The target is cystatin-B, a small inhibitor of cysteine proteases. The site is a patch of loops, strand residues and a piece of helix, rich in acidic and polar side chains. The binder is an antibody Fv, numbered sequentially along each chain rather than by an antibody scheme.

Target sequence: MMCGAPSATQPATAEIQAIADKVKSQLEEKENKTFPVFKAVEFKSQVVAGRNLFIKVQVDDDDFVHLRVFESLPHENKPLTLSSYQTNKSRHDELTYF

Starting design: VH: QVQLQESGPGLVKPSETLSLTCTVSGYSINSSRAWGWIRQPPGKGLEWIGSINHKGNTYYNPSLKTRVTISVDTSKNQFSLKLSSVTAADTAVYYCARFRLRNIGGNGIRISRVSIWGQGTMVTVSS VL: QSALTQPPSASGSPGQSVTISCTGTSSDIGRFDLVSWYQQHPGKAPKLMIYEGEPNKSGVPDRFSGSKSGNTASLTVSGLQAEDEADYYCSSSADGNTYVFGGGTKLTVL

Here is the predicted structure of the unmutated complex.
Amino acid sequence: MMCGAPSATQPATAEIQAIADKVKSQLEEKENKTFPVFKAVEFKSQVVAGRNLFIKVQVDDDDFVHLRVFESLPHENKPLTLSSYQTNKSRHDELTYF
Amino acid sequence: QVQLQESGPGLVKPSETLSLTCTVSGYSINSSRAWGWIRQPPGKGLEWIGSINHKGNTYYNPSLKTRVTISVDTSKNQFSLKLSSVTAADTAVYYCARFRLRNIGGNGIRISRVSIWGQGTMVTVSS
Amino acid sequence: QSALTQPPSASGSPGQSVTISCTGTSSDIGRFDLVSWYQQHPGKAPKLMIYEGEPNKSGVPDRFSGSKSGNTASLTVSGLQAEDEADYYCSSSADGNTYVFGGGTKLTVL
Repeated sequence: MMCGAPSATQPATAEIQAIADKVKSQLEEKENKTFPVFKAVEFKSQVVAGRNLFIKVQVDDDDFVHLRVFESLPHENKPLTLSSYQTNKSRHDELTYF
Repeated sequence: QVQLQESGPGLVKPSETLSLTCTVSGYSINSSRAWGWIRQPPGKGLEWIGSINHKGNTYYNPSLKTRVTISVDTSKNQFSLKLSSVTAADTAVYYCARFRLRNIGGNGIRISRVSIWGQGTMVTVSS
Repeated sequence: QSALTQPPSASGSPGQSVTISCTGTSSDIGRFDLVSWYQQHPGKAPKLMIYEGEPNKSGVPDRFSGSKSGNTASLTVSGLQAEDEADYYCSSSADGNTYVFGGGTKLTVL
């Protein structure tokens, strides 16, 4: 089974921010802390059965997390899943496939 | 505007426990940073004592590990050092510190640097 | 003993360049590439000058620079000034999630 290659990195949109906000509580639970700043800045996407979204989110001055979010196909109406994440990233750390 | 302030006794008797508190203002201690202690004996170099992260994981200098406890009180925005069984060799200026962390991929998350130092407090171990 | 080796002293004349070395191992500098440099004037707390090869942007002149090759990091101070006279410490992450300092270098401006 083959997945599509990730897209080029794109600036975050209002749609991407809304997706990040919907998985924020999943990250807060895993990290055992709140994130008063949670601004999506960039993203990549990858076609699977649905899509994987790789989102760079600013959480503090010069402090970023990378999120991997799975979005099912639209008609499936399933909740968004925070599949994986990386903390303690800088602004210039590239979004990668992870 | 972020400030770290050491507090505690400046004089400790041998064999007793050295106990210091660091009060953090202008920044939440429950953050992506790590917090800890560095000391400097008079006229000598810097020695890292240990750190604690927001998940409560502690890491200590192996030479001190059996005698050191670092803990956090998030309700007071404070962290602390206890160093047991002190001797004259523990006489030093003690700095509390905020550490910045870096994700270096396969090698995990590590201390990048000391981003903020307290002003230091002298602790003398003497009879 | 410190885990990282620095020369005990270094010196230079105003306007010249000085380089201070910091030698570690494959268990610290060579593994993590997370070297920092601190300046300490007498009676004061250390000040972060360089991390990850970049000057700390707040209040640190560009004439302070860092480099690394293998297990050795270097701090170079160009355009040396009287106020650069201080003690300098390198540091690195090390195995076991620990942090280590060099023994310090006293920089004298002649």

Every structure and binding effect here is computed, not measured. Each step makes replacements in the template, the best design so far.

At the start, heavy Y27 and R33 in CDR-H1 meet target D60, with heavy R33 also reaching target D63. Heavy H54 and K55 in CDR-H2 meet target E31, and CDR-H3 contacts target D62, T87, N88, K89 and D93.

## Step 1: heavy 32 and 102

Is heavy S32E + R102T a gain, a loss or neutral for binding?

Result: A large predicted loss. In the template, the heavy S32 backbone hydrogen-bonds to target N88, and heavy R102 forms a salt bridge with target D93. The variant cannot be placed reliably on the target. Adding negative charge and removing positive charge may both suit this acidic site poorly.

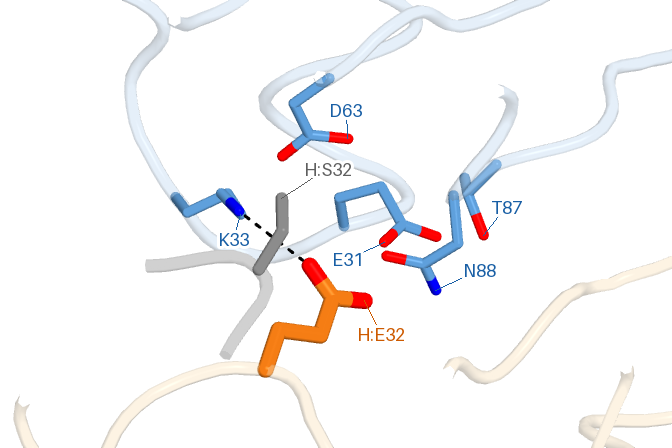
Heavy S32E near target E31, D63 and N88, with the old side chain gray, the new one orange and target residues blue. Each close-up shows one of several predicted models, with close polar atoms joined by dashes; some don't hold up in repeat predictions, and the text doesn't count them.

## Step 2: heavy 27 and 101

Does heavy Y27F + L101M compromise binding?

Result: Yes, predicted binding is compromised. Phenylalanine lacks the hydroxyl of heavy Y27, and the hydrogen bond to target D60 dwindles to a glancing contact. Heavy M101 rests against target N88 as leucine does. The lost bond is a plausible cause, though methionine may contribute.

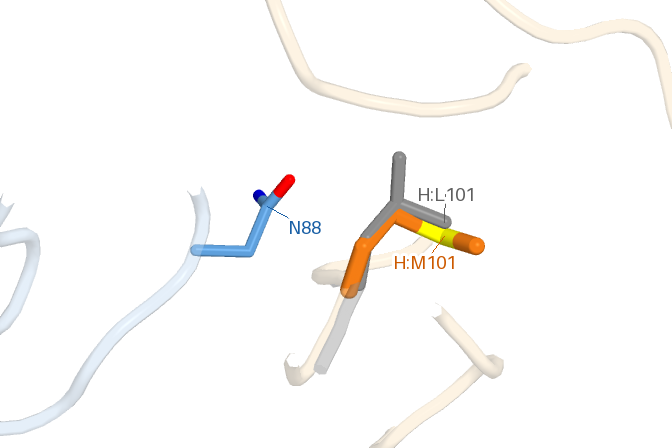
Heavy L101M beside target N88.

## Step 3: heavy 32

Is binding gained or reduced with heavy S32L?

Result: Gained, by prediction. Leucine keeps serine's backbone hydrogen bond to target N88 and adds packing against target K33 and F35. Its nonpolar side chain probably suits the lysine's carbon stem and the aromatic ring. Heavy S32L joins the template.

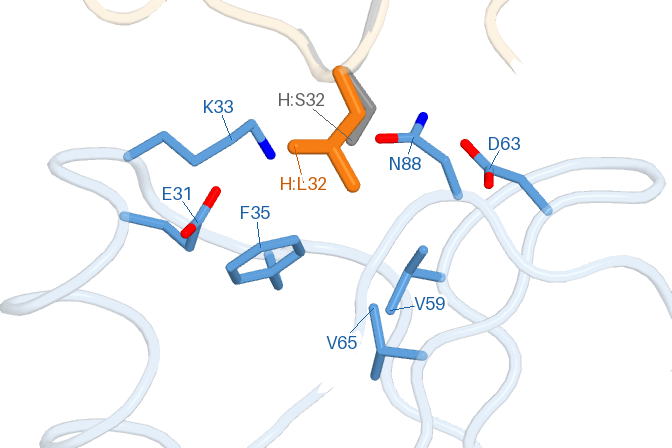
Heavy S32L among target K33, F35, V59 and N88.

## Step 4: heavy 31 and 109

Does heavy S31R + I109W cost us anything in binding?

Result: Yes, the predicted cost is large. In the template, heavy S31 grazes target K33 and heavy I109 lies against target N88. No dependable complex emerges for the variant. Arginine may repel the lysine, or tryptophan may crowd the asparagine; this step cannot separate the two.

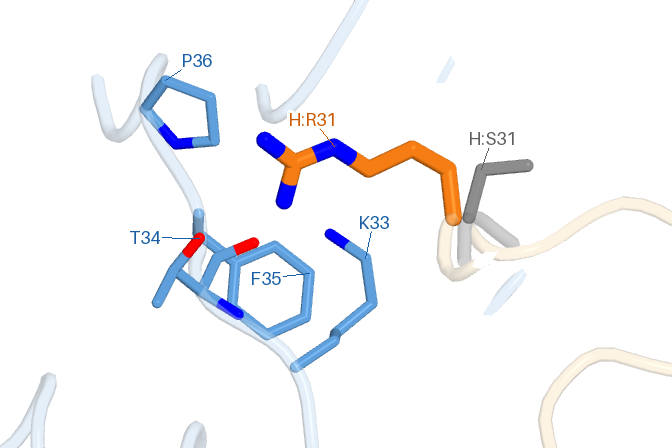
Heavy S31R, laid onto the template's pose, near target K33, F35 and P36.

## Step 5: heavy 27, 101 and 102

Does heavy Y27F + L101K + R102I affect how the binder binds?

Result: It seems to: predicted binding weakens sharply. The original residues supply, in order, a hydrogen bond to target D60, packing against target N88 and a salt bridge to target D93. With all three changed and the variant's placement uncertain, no single replacement can be blamed.

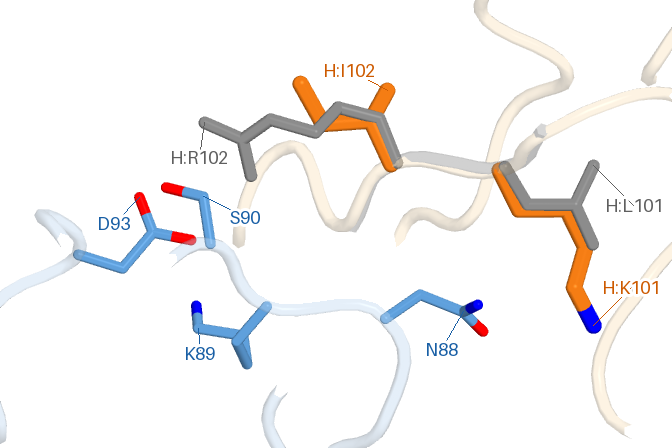
Heavy L101K + R102I, laid onto the template's pose, near target N88, S90 and D93.

## Step 6: heavy 27

Imagine the template with only heavy Y27L changed. How would its affinity compare?

Result: Lower predicted affinity. Tyrosine hydrogen-bonds to target D60, whereas leucine makes no lasting contact. Together with step 2, this suggests that the position needs both the ring's reach and its hydroxyl.

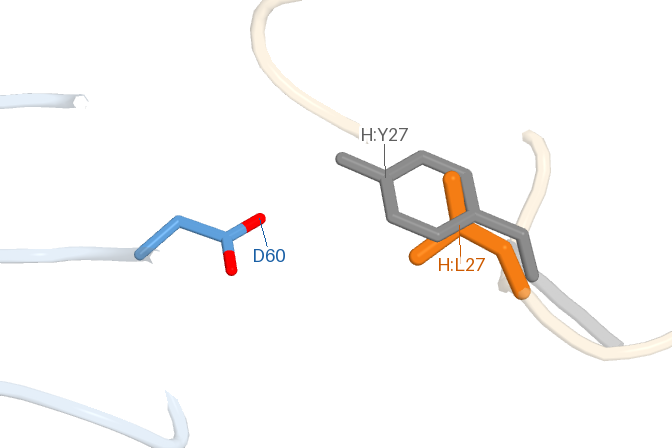
Heavy Y27L beside target D60.

## Step 7: heavy 31 and 32, light 31

Would you label heavy S31G + heavy L32N + light R31K a gain, a loss or neutral?

Result: A predicted loss. Heavy N32 hydrogen-bonds to target N88 but gives up leucine's packing against target K33 and F35. Heavy 31 still only brushes target K33, and light 31 has no consistent contact in either form.

Elsewhere, heavy R100 gains a bond to the target D61 backbone, and heavy R113 and light Y51 reach target D62. Heavy H54 loses its hydrogen bond to target E31, and heavy K55 its packing there. The losses apparently outweigh the additions.

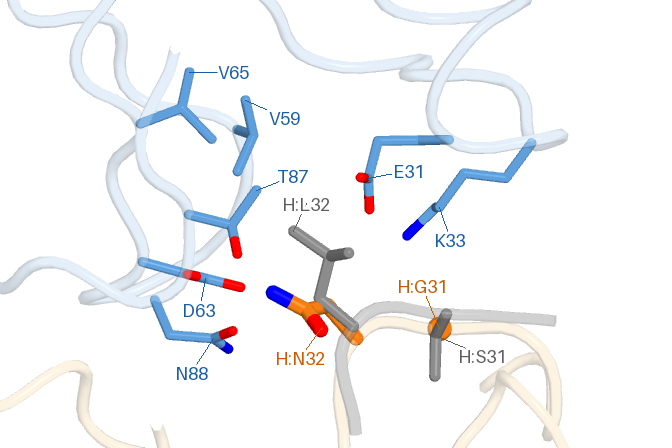
Heavy S31G + L32N near target E31, K33 and N88.

## Step 8: heavy 104

Is binding compromised by heavy I104T?

Result: No, predicted binding is about the same. Neither isoleucine nor threonine holds a contact with the target, which probably explains the indifference. The template keeps isoleucine.

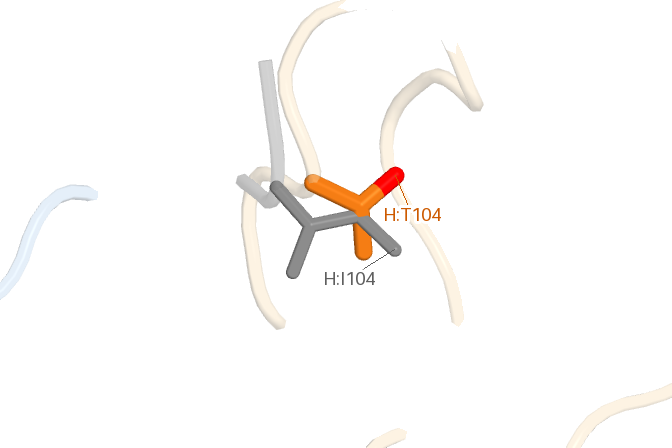
Heavy I104T, with no target residue close enough to draw.

## Step 9: heavy 32

With heavy L32H, is binding gained or reduced?

Result: Reduced, by prediction. Histidine keeps the backbone bond to target N88 and the contact with target F35, trades packing on target K33 for T87, and hydrogen-bonds to target E31 and D63. Heavy R33, R100 and R113 also gain polar contacts at target D61 or D62. More contacts need not mean a better design: polar groups must shed water to pair up, and here that cost may go unrepaid.

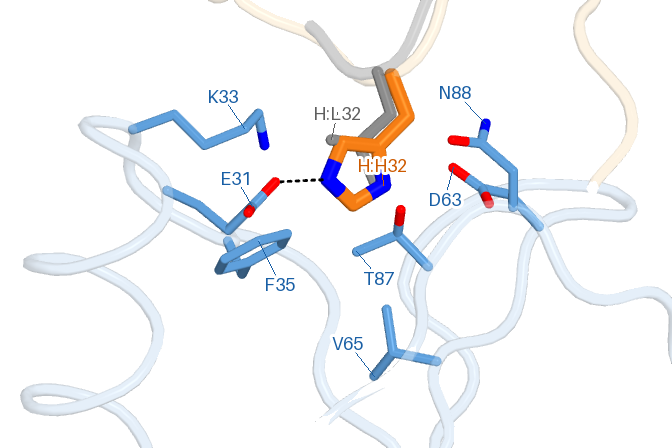
Heavy L32H among target E31, F35, D63, T87 and N88.

## Step 10: heavy 33

Does heavy R33Y cost us any binding?

Result: Yes, predicted binding drops. Arginine forms salt bridges with target D60 and D63, while tyrosine only skims D60. A new hydrogen bond from heavy R102 to target S90 does not compensate. The paired aspartates appear to want a positive partner.

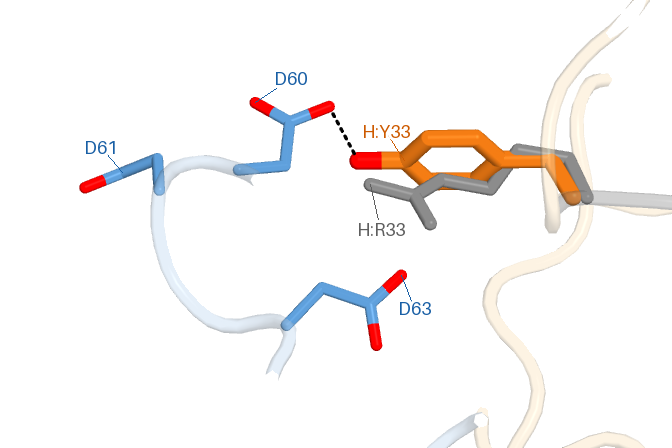
Heavy R33Y facing target D60, D61 and D63.

## Step 11: heavy 31, 32 and 112

Does heavy S31G + L32N + S112R affect binding?

Result: It seems to: modelled binding is far weaker. Heavy 31 remains marginal at target K33, and heavy N32 again bonds to target N88 without leucine's packing. Heavy R112, unlike serine, forms a salt bridge with target D62. So does heavy R113, while heavy R100 gains the target D61 backbone and heavy K55 stops packing against target E31. Lost packing may contribute, but the contacts do not explain why the drop exceeds that in step 7.

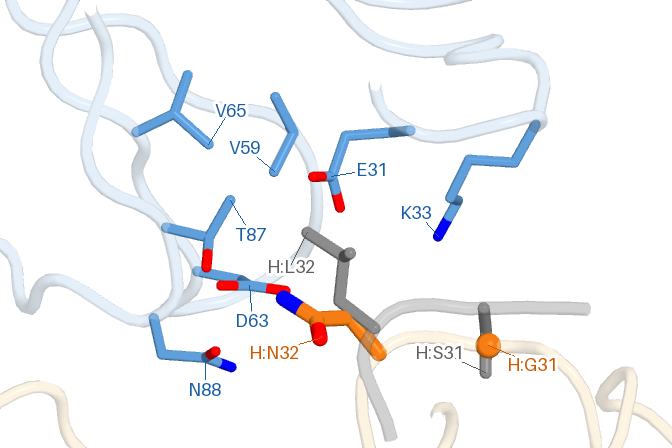
Heavy S31G + L32N near target K33, D63 and N88.

## Step 12: heavy 32

Picture a binder that differs from the template only by heavy L32N. How would its affinity compare?

Result: Lower expected affinity. The backbone bond to target N88 survives, but the packing against target K33 and F35 disappears. Asparagine is close to leucine in size, so nonpolar character is probably what matters. This replacement may account for part of the losses in steps 7 and 11.

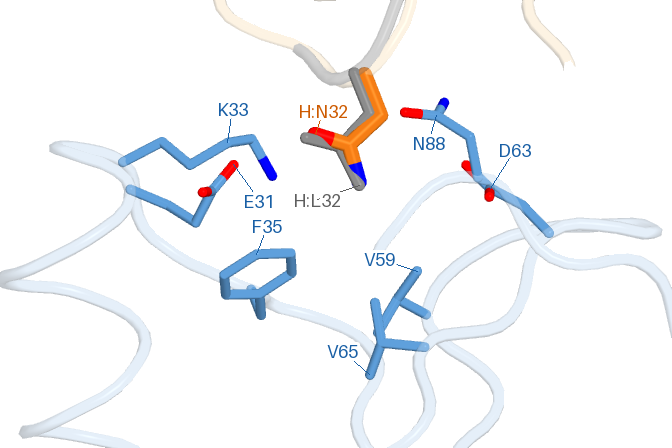
Heavy L32N near target K33, F35 and N88.

## Step 13: heavy 102

Does heavy R102Y count as a gain, a loss or neutral?

Result: A large predicted loss. Tyrosine cannot reproduce arginine's salt bridge to target D93, and the variant finds no convincing position on the target. Steps 1 and 5 also remove this arginine and end the same way, which suggests that it anchors the complex.

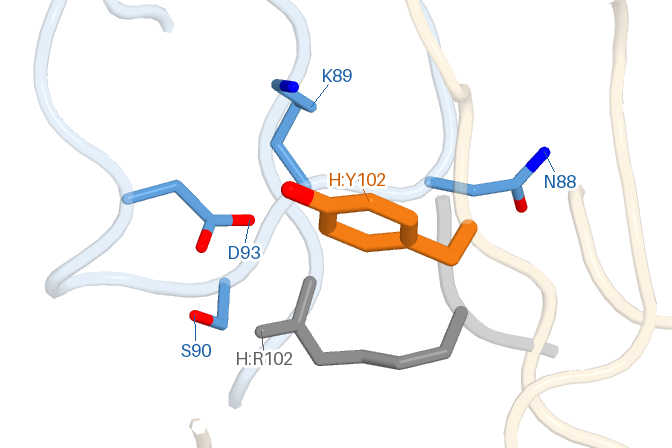
Heavy R102Y near target K89, S90 and D93.

## Step 14: heavy 101

Does heavy L101F compromise binding?

Result: Yes, predicted binding is severely compromised. Both side chains lie against target N88, and heavy R102 even gains a hydrogen bond to target S90, so the contacts do not explain the result. The larger, rigid ring may fit less comfortably.

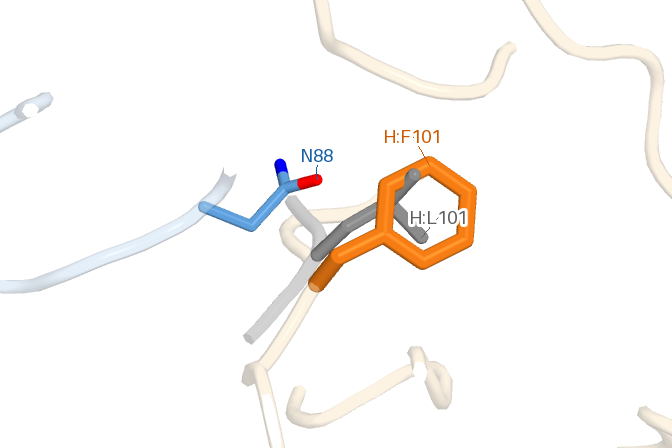
Heavy L101F beside target N88.

## Step 15: heavy 31 and 55

Is binding gained or reduced with heavy S31Y + K55W?

Result: Gained, by prediction. Where serine hardly reaches target K33, heavy Y31 nestles against target K33, F35, P36 and D60. Its backbone hydrogen-bonds to target K33, and it also bonds to the target V59 backbone. Heavy W55 exchanges lysine's salt bridge and packing at target E31 for a hydrogen bond there and packing against target T87.

The neighbours adjust. The heavy N30 backbone bonds to target K33, heavy L32 shifts from target K33 and F35 to V59 and D60, and heavy H54 loses its bond to target E31. Broad aromatic side chains probably cover this surface better, though neither can be credited alone. Both join the template.

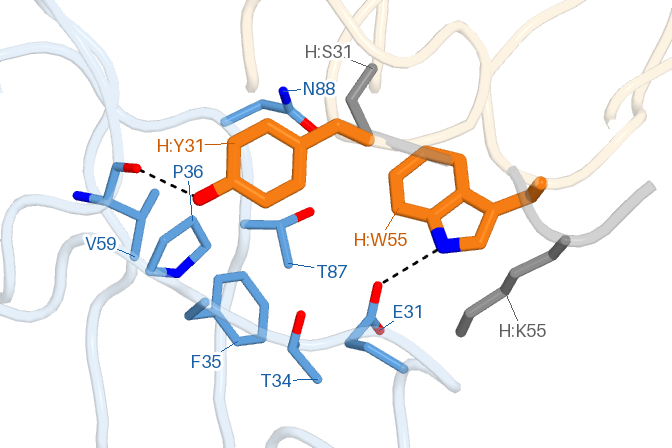
Heavy S31Y + K55W with target E31, F35, P36, V59 and T87.

## Step 16: heavy 101 and 102

Is there any cost to binding from heavy L101T + R102Y?

Result: Yes, a large predicted one. In the template, heavy L101 leans on target N88, while heavy R102 packs and hydrogen-bonds at target S90 and pairs with target D93. The variant has no trustworthy bound arrangement. Step 13 suggests that losing arginine is enough, leaving threonine's effect unknown.

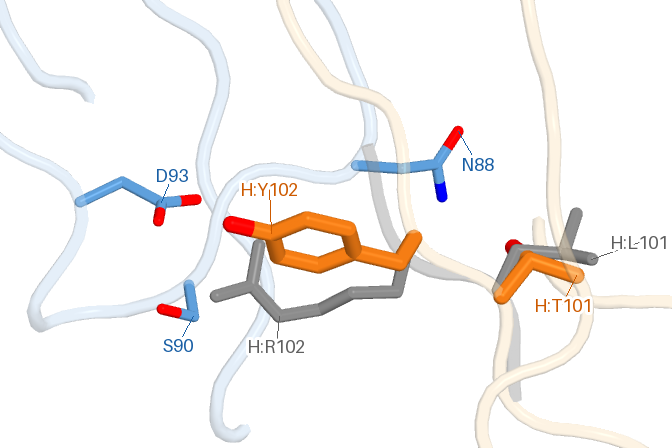
Heavy L101T + R102Y, laid onto the template's pose, near target N88, S90 and D93.

## Step 17: heavy 33, 100 and 112

Does heavy R33K + R100K + S112R affect how the binder binds?

Result: It seems to: predicted binding improves. Heavy K33 preserves the salt bridges to target D60 and D63. Heavy R100 bonds to the backbones of target D61 and D62; lysine keeps only the D62 bond, but packs against that residue and adds a salt bridge to target D63. Heavy 112 makes no stable contact before or after, and heavy H54 gains a hydrogen bond to target N88.

The shorter lysines may seat their charges better among the aspartates, but no replacement is tested alone. All three join the template.

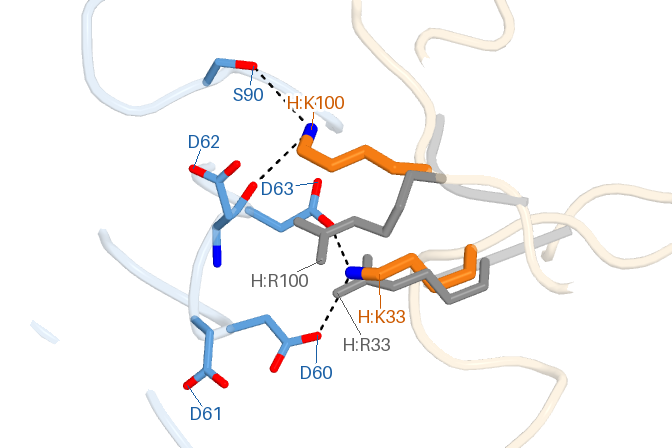
Heavy R33K + R100K facing target D60, D61, D62 and D63.

## The resulting design

The best design carries heavy S31Y + S32L + R33K + K55W + R100K + S112R, with the light chain unchanged. It is predicted to bind far better than the start, and its interface is modelled with confidence.

Final design: VH: QVQLQESGPGLVKPSETLSLTCTVSGYSINYLKAWGWIRQPPGKGLEWIGSINHWGNTYYNPSLKTRVTISVDTSKNQFSLKLSSVTAADTAVYYCARFKLRNIGGNGIRIRRVSIWGQGTMVTVSS VL: QSALTQPPSASGSPGQSVTISCTGTSSDIGRFDLVSWYQQHPGKAPKLMIYEGEPNKSGVPDRFSGSKSGNTASLTVSGLQAEDEADYYCSSSADGNTYVFGGGTKLTVL

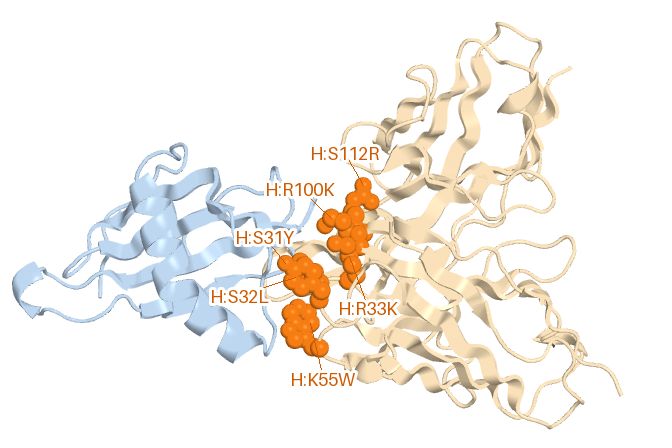
The whole final complex, with the target pale blue, the binder pale orange and side chains that differ from the start as orange spheres.

## What this target wants

The predictions favor positive charge placed against the target's aspartates. Arginine at heavy 102 pairs with target D93, and every variant lacking it fares far worse. Lysine or arginine at heavy 33 bridges target D60 and D63. In the best design, heavy K100 and R113 add salt bridges to target D63 and D62, respectively.

They also favor close packing beside those charges: leucine at heavy 32 and, as a pair, tyrosine at heavy 31 over target F35 and P36 with tryptophan at heavy 55 against target E31 and T87. Tyrosine at heavy 27 supplies a hydrogen bond to target D60. Heavy L101, N103 and I109 gather around target N88, although heavy N103 is never varied.

The predictions argue against serine, asparagine or histidine in place of heavy L32, phenylalanine at heavy 101, removing the charge at heavy 33 or 102, and giving up the tyrosine at heavy 27. In these steps, extra polar contacts do not make up for losing the leucine at heavy 32.